The target was the metal binding domain of Ada from Fulvimarina, and the binder was an antibody Fv. All structures and binding outcomes described here were computed, not measured.

Target sequence: MPLQNRVTPEGDFVAHPSRSGLFMGNRGILHDETKQLGSARWRHKHWIICRLVFAGRQREMMSKGAYTELFFLDEAVALAAGHRPCAECRREAFKAFQAAFAGPGKEPMSAKAMDDALHRMRIDKRTKAPSRAGLAAETLPDGAFIRMENESWLILGKNRLRYRPSGYDKTEPRPSGLVPVLTPLPSLAALRNGYRPVLHESATRLSG

Starting Fv: VH: EVQLQQSGAELVKAGASVKLSCPASGLTSLALQAHWVKQRPEQGLEWIGRIIIGSGDTKFDPKFQGKATITADTSSNTAYLQLSSLTSEDTAVYYCARRSPFTGDYWGQGTTLTVSS VL: DIQMTQSSSSFSVSLGDRVTITCKATEDLDEVLAWYQQKPGSAPRLLISGADDLETGVPSRFSGSGSGKDYTLSITSLQTEDVATYYCQQHLDGYSTFGGGTKLEIK

Here is the predicted structure of the unmutated complex.
């Protein structure tokens, strides 16, 4: 049975057998001794995007006392879920994101300051649910995720690509008008300022 | 529960080599960074290097390049530290540690190495 | 290579004191910094990761702060069990460096 640790662009944790994801992260210890998730969806504010660090062999996950492993299809999904590049294992990506996050001519923010800013925008404090902004789809940078037709879609050039845990499986024209945007506003700004997230290969196939 | 059971104390002649082991049990699949740390008597901690178990990628402090070799056996979840051309300066306690952004930090009990003339 | 400097090798302290231990790096660490406690005869114990994240089971009298190149470990209301040596450690890009350590001694 697959564990409930695949993260969607909406920030939902789903059980799915796919091993197509390129990245992993954590939000603290969210599981019990039976590997069941409780109601919490984070225990700390340092939501990172790390390289896959296991050899792809069968190994115990969600071990007692260990951080709950979270898996993302690609970096655009992880950004939409409110994560940012890990300063430890992905230093080059972290520095690029940090510079884009601050914007042209501005001093870079510390990792803690960025995480605080992201947290204010990625979670609605009243409901504890992921926050979603409504923005004109025409203005969105490549790498942004939107919600449409009860699906999550990656904005890429003149297209939107439908997310599945196993990869992108459908191309449609980029929409116009206001859409719910899944990607937190500070990360959207980083995308606008030139941060280029690593995308799953299915995005390249569909857009070519 | 996670345990790092380091190999026992070693007494080795100067000029020889030694290979210390650090098998891990109860460890999650994601504690794949195995680190080695040296501590001479009444001195501070010195990072030697680390290996990513699985990929075999290593990094070392420049002081230990050419002195230390770090290897791993993925099937037994064991990390190894080999020290060559031993001198009295190598007399120390050697700790192994496992690190991951997902599992925190686990330390072995240390292995005492004594280099005799 | 990133070097880590702890400004004092030892402090004489009294129970109940507020103790502050500093750590300076030669480069920005982006808060990829840990604090360890070590008692004689034991392996180091992780207290704080990410500069300010207190590890599970560590008393709330411990706290970490700092950014860039300058970091601080604070102990409020020092207890007997807090007498130990404290190390900062950076762990960027797969490398690691420890500070020289700061030993707390009861006067």

The site combined loops bearing N26, H46, F54, Y67 and E88 with helices bearing R91, K95 and K112. Binder residues are marked VH or VL and numbered sequentially along each chain; unmarked residues belong to the target. Each step was compared with the baseline, the best design so far, and its mutations were dropped unless stated otherwise.

## Step 1: CDR-L1 and CDR-L2

VL E31->V/D52->S/E55->Y gave a poorer predicted binder, with no reliable pose. VL E31 had hydrogen-bonded to the backbone of A111 and K112, which valine's side chain cannot do. That loss was a plausible cause, since the other two residues had only grazed the target.

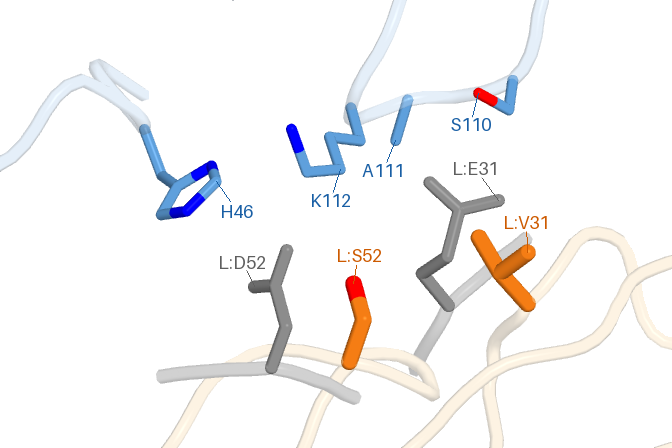
VL E31->V/D52->S near H46, A111 and K112, with old side chains gray, new ones orange and target residues blue. Here and below, any dashes link polar atoms that lie close in one sampled model; the text goes by what most predictions agree on, which may be fewer bonds.

## Step 2: CDR-H3 and CDR-L2

With VH F102->Y and VL D53->E, predicted affinity increased greatly, and both were carried forward. VH Y102 still packed against M24, N26 and C50, but lacked phenylalanine's backbone hydrogen bond with Y67. The longer VL E53 reached H44. These contacts did not readily explain so large a gain.

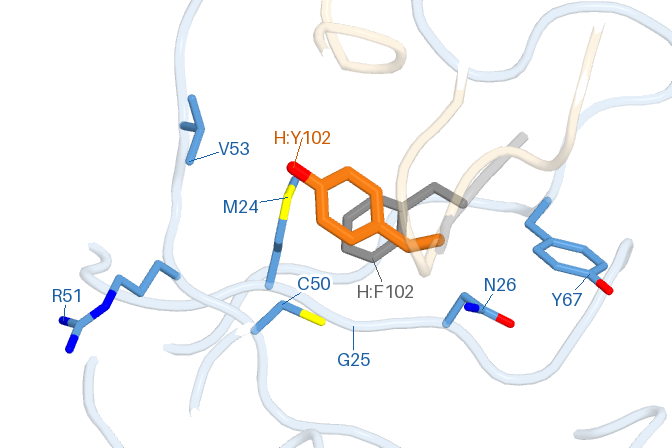
VH F102->Y among M24, N26, C50 and Y67.

## Step 3: CDR-H1

VH T28->N/S29->E was far less likely to bind, by the model, and could not be placed confidently. VH T28 had rested against S63, while VH S29 lay near E60, where an added carboxylate may have been repelled.

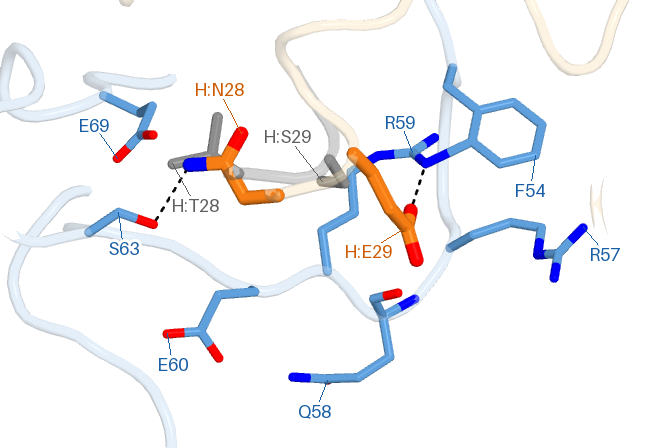
VH T28->N/S29->E near E60, S63 and E69.

## Step 4: CDR-H3 and CDR-L1

Predicted affinity fell sharply with VH Y106->S and VL D30->T, leaving no dependable pose. VL D30 had formed salt bridges with R91 and K95, which neutral threonine could not replace. That probably mattered more than the light contact of VH Y106 with G65 and A66.

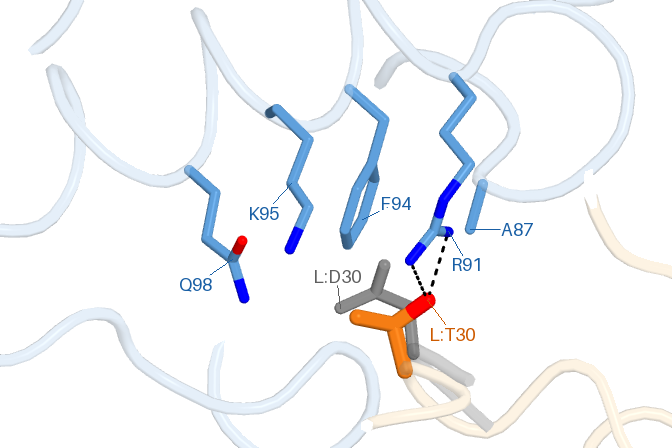
VL D30->T beside R91, F94 and K95.

## Step 5: CDR-H3 and CDR-L3

VH Y102->F/T103->S with VL H91->L made a much poorer predicted binder, whose pose was unresolved. The mutations removed the hydroxyl of VH Y102 and a methyl near Y67. VL H91 had packed against E88, whose charge may have suited histidine better than nonpolar leucine.

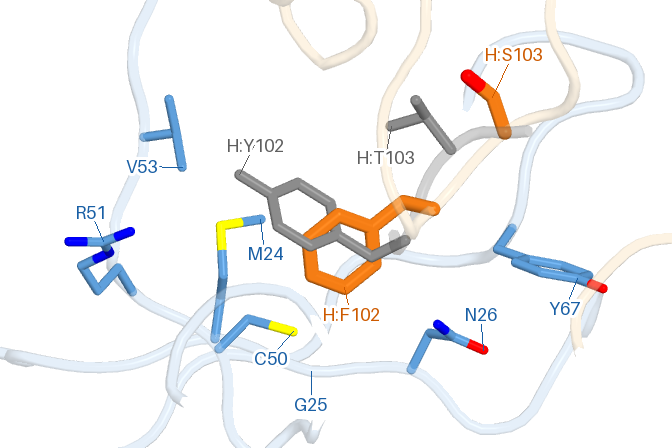
VH Y102->F/T103->S near M24, N26, C50 and Y67.

## Step 6: CDR-H1 and CDR-L3

VH S29->K with VL L92->M decreased predicted affinity. The lysine lay against the like-charged R57, while methionine preserved packing on R91. Elsewhere, the salt bridge from VH R99 to E88 and the backbone hydrogen bond from VL D28 to R91 disappeared, perhaps explaining the decline.

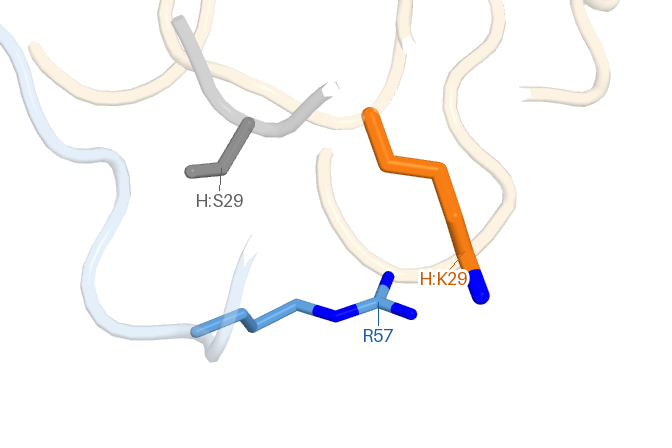
VH S29->K beside R57, with the old binder overlaid on the new pose.

## Step 7: CDR-H3 and CDR-L2

The model rated VH R99->N with VL D52->R far less likely to bind and found no convincing pose. VH R99 had paired with E88, and VL D52 with K112. Asparagine removed the charge from one pair, and arginine made the other potentially repulsive; either could have been responsible.

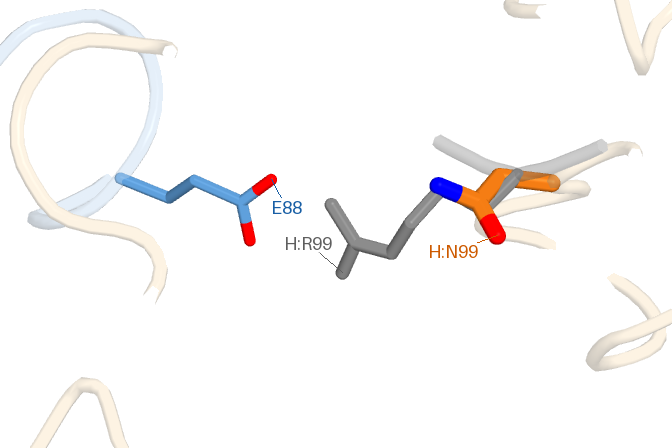
VH R99->N beside E88, with the variant overlaid on the earlier pose.

## Step 8: CDR-H1 and CDR-H3

VH S29->K/Y102->F/G104->S was a poorer predicted binder. VH F102 regained its backbone hydrogen bond with Y67, and VH K29 met Q58. However, VH S104 made no lasting contact and VL D52 lost its salt bridge to K112. No single cause stood out.

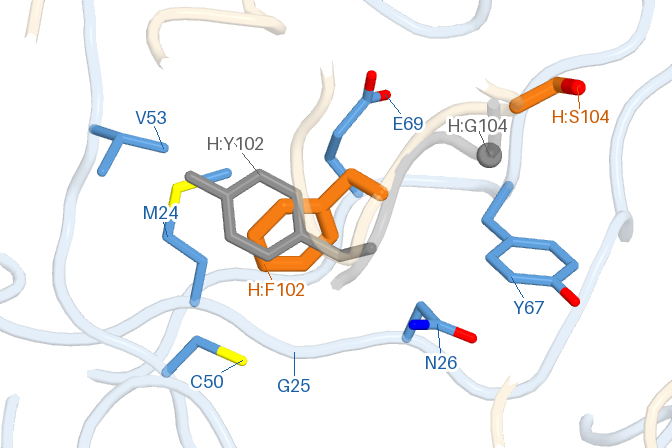
VH Y102->F/G104->S near M24, N26, C50 and Y67.

## Step 9: CDR-H1

Predicted affinity was essentially unchanged by VH G26->H/S29->I. Where serine had only brushed the target, isoleucine packed against R59 and M61 and formed a backbone hydrogen bond with E60. The histidine scarcely reached E60. Added contact alone was therefore not enough.

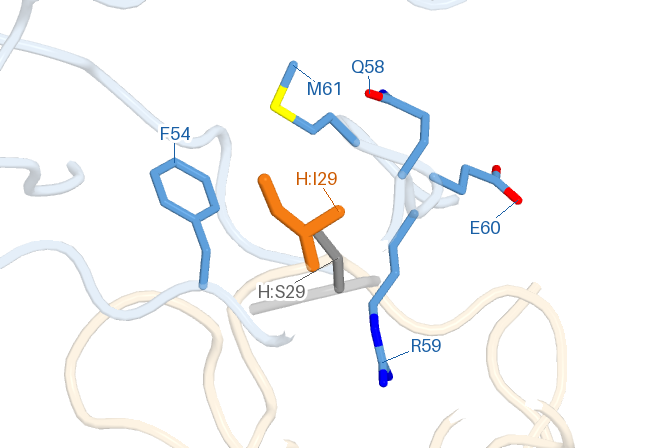
VH S29->I against R59, E60 and M61.

## Step 10: CDR-H2 and CDR-H3

VH I53->L/Y102->F/T103->S lowered predicted affinity. VH L53 and VH S103 stayed peripheral, VH F102 again bonded to the Y67 backbone, and the salt bridge from VL D52 to K112 broke. Every return to phenylalanine had fared worse, suggesting a preference for tyrosine. The milder loss than in step 5 also cast suspicion on VL H91->L.

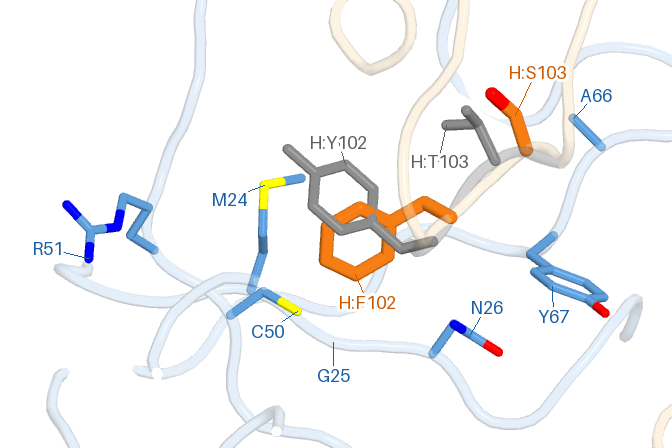
VH Y102->F/T103->S near N26, C50, A66 and Y67.

## Step 11: CDR-H1 and CDR-H3

After VH L30->F/P101->R, predicted affinity dropped steeply and no credible pose remained. VH L30 had fitted against M24, M61 and E69, and VH P101 against C50, C86 and E88. Both replacements were bulkier and may have crowded the interface; losing proline could also have loosened the loop.

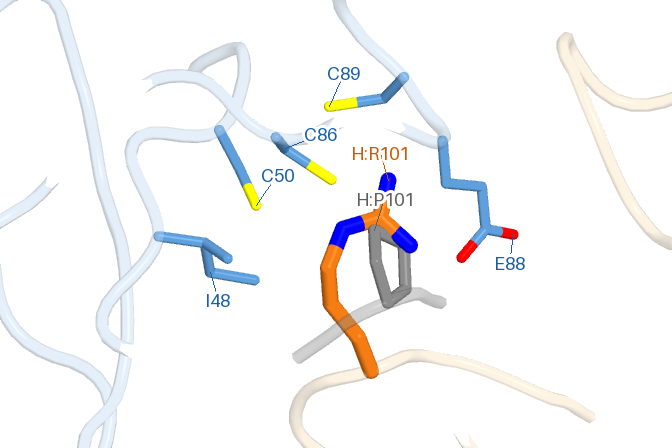
VH P101->R near C50, C86 and E88.

## Step 12: CDR-H3 and CDR-L1

VH Y102->S with VL V32->F was a far poorer predicted binder that lacked a trustworthy pose. Serine removed the ring lying on M24, N26 and C50, while phenylalanine added bulk where valine had met A87 and E88. A cavity, a clash or both may have resulted.

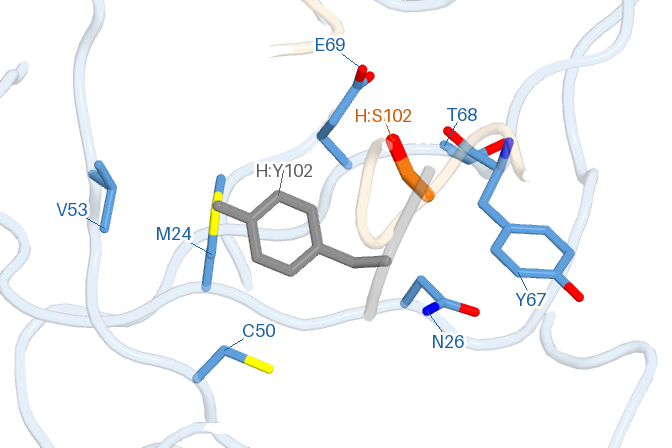
VH Y102->S near M24, N26 and C50, with the variant overlaid on the earlier pose.

## Step 13: CDR-H3 and CDR-L1

VH G104->P with VL D28->E was more likely to bind, by the model, and became the baseline. Proline packed on Y67, which glycine had only skimmed, and VH T103 joined it. VH Y102 exchanged M24 and C50 for C86. VL E28 kept the backbone hydrogen bond to R91, so a stiffer, better seated CDR-H3 seemed the likelier explanation.

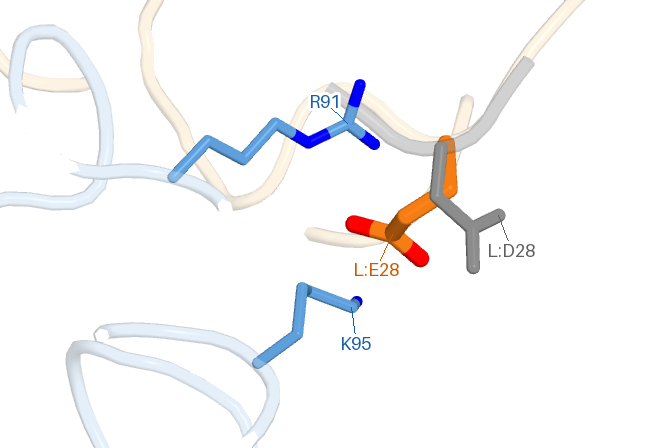
VL D28->E beside R91 and K95.

## Step 14: CDR-H1

VH L27->T/L30->M left predicted affinity about the same. Threonine settled against E60 and S63, and flexible methionine gained F54 and M61 while leaving Y67. Meanwhile VH Y102 lost I48 and C86, and VH T103 lost Y67, possibly offsetting the gains.

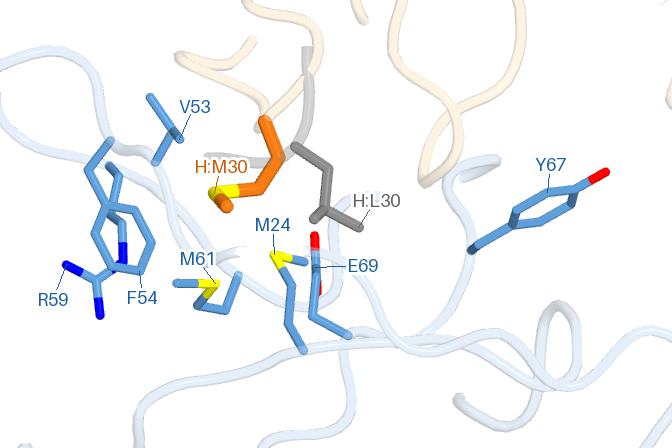
VH L30->M among M24, F54, M61 and E69.

## Step 15: CDR-H2, CDR-H3 and CDR-L1

Predicted affinity increased with VH G54->A/T103->S and VL E28->D, and all were retained. Alanine's methyl packed on F54, which glycine had hardly touched, while the other replacements preserved their contacts. The pose also shifted: VH A31 met F54, VH Y102 reached H44, and the VH P101 backbone hydrogen-bonded to N26. Better nonpolar packing on F54 may have contributed.

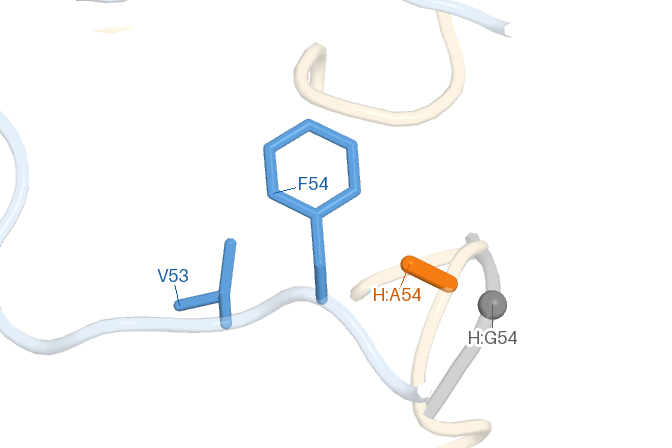
VH G54->A beside V53 and F54, with the old binder overlaid on the new pose.

## Step 16: CDR-H1 and CDR-H3

VH S29->Q/S100->T was less likely to bind, by the model. VH S29 had by now formed hydrogen bonds to S63 and E69; glutamine gave these up to pack on A66 and Y67. Threonine kept the Y67 contact. The lost bonds, with lost packing on F54 and H44, plausibly explained the decrease.

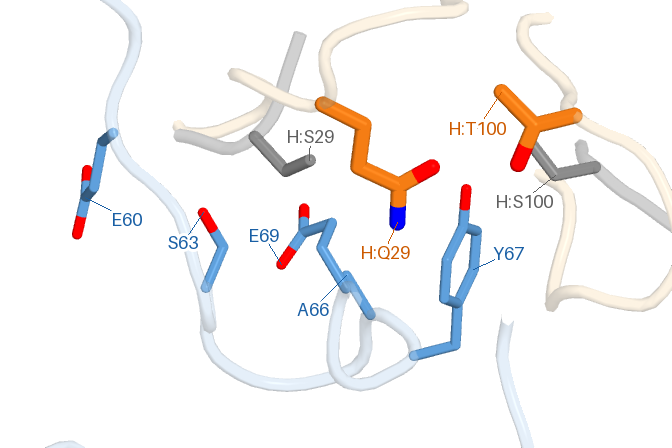
VH S29->Q/S100->T near S63, Y67 and E69.

## Step 17: CDR-H2 and CDR-L2

VH I53->P with VL D52->A produced a better predicted binder and was kept. Neither isoleucine nor proline touched the target consistently, and alanine surrendered aspartate's hydrogen bond to H46 and salt bridge with K112. VH Q33, however, gained a hydrogen bond to E88. Proline may have helped by shaping CDR-H2, but the contacts left the cause uncertain.

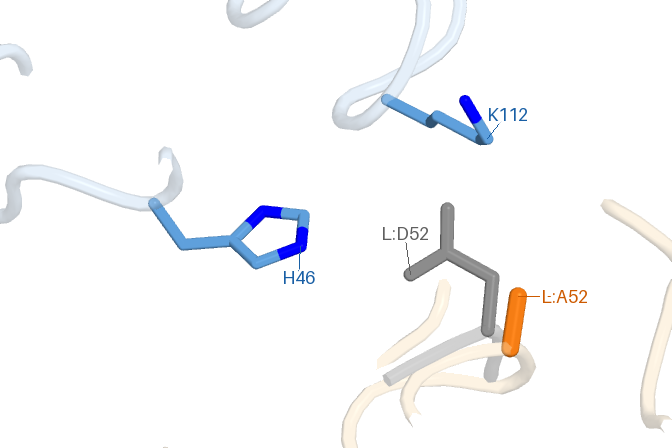
VL D52->A near H46 and K112.

## The resulting design

The best design came from step 17. It carried VH I53->P/G54->A/F102->Y/T103->S/G104->P and VL D52->A/D53->E, had a confidently modelled interface, and was a far better predicted binder than the starting Fv.

Final Fv: VH: EVQLQQSGAELVKAGASVKLSCPASGLTSLALQAHWVKQRPEQGLEWIGRIIPASGDTKFDPKFQGKATITADTSSNTAYLQLSSLTSEDTAVYYCARRSPYSPDYWGQGTTLTVSS VL: DIQMTQSSSSFSVSLGDRVTITCKATEDLDEVLAWYQQKPGSAPRLLISGAAELETGVPSRFSGSGSGKDYTLSITSLQTEDVATYYCQQHLDGYSTFGGGTKLEIK

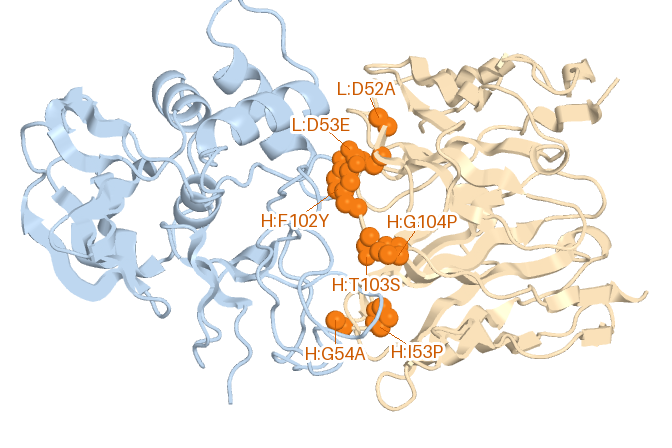
The final complex, with the target pale blue, the binder pale orange and side chains that differ from the start as orange spheres.

## What the predictions favored

Because mutations came in groups, individual preferences remained inferences. The predictions favored acidic residues at VL 27, 28, 30 and 93 facing R91 and K95, and VL E31 against the backbone of A111 and K112. E88 was best served by the positive VH R99, the polar VH Q33 and VL H91.

In CDR-H3, the favored arrangement placed tyrosine at VH 102 against H44, H46 and I48, between prolines at VH 101 and 104, with small serines on Y67. Alanines at VH 31 and 54 suited F54, and VL E53 supplied a hydrogen bond to H46. The salt bridge from VL 52 to K112 was dispensable.

The predictions disfavored variants that removed the charge at VL 30, VL 31 or VH 99, put charged or long polar side chains at VH 29, replaced VH Y102, or added bulk at VH 101 or VL 32.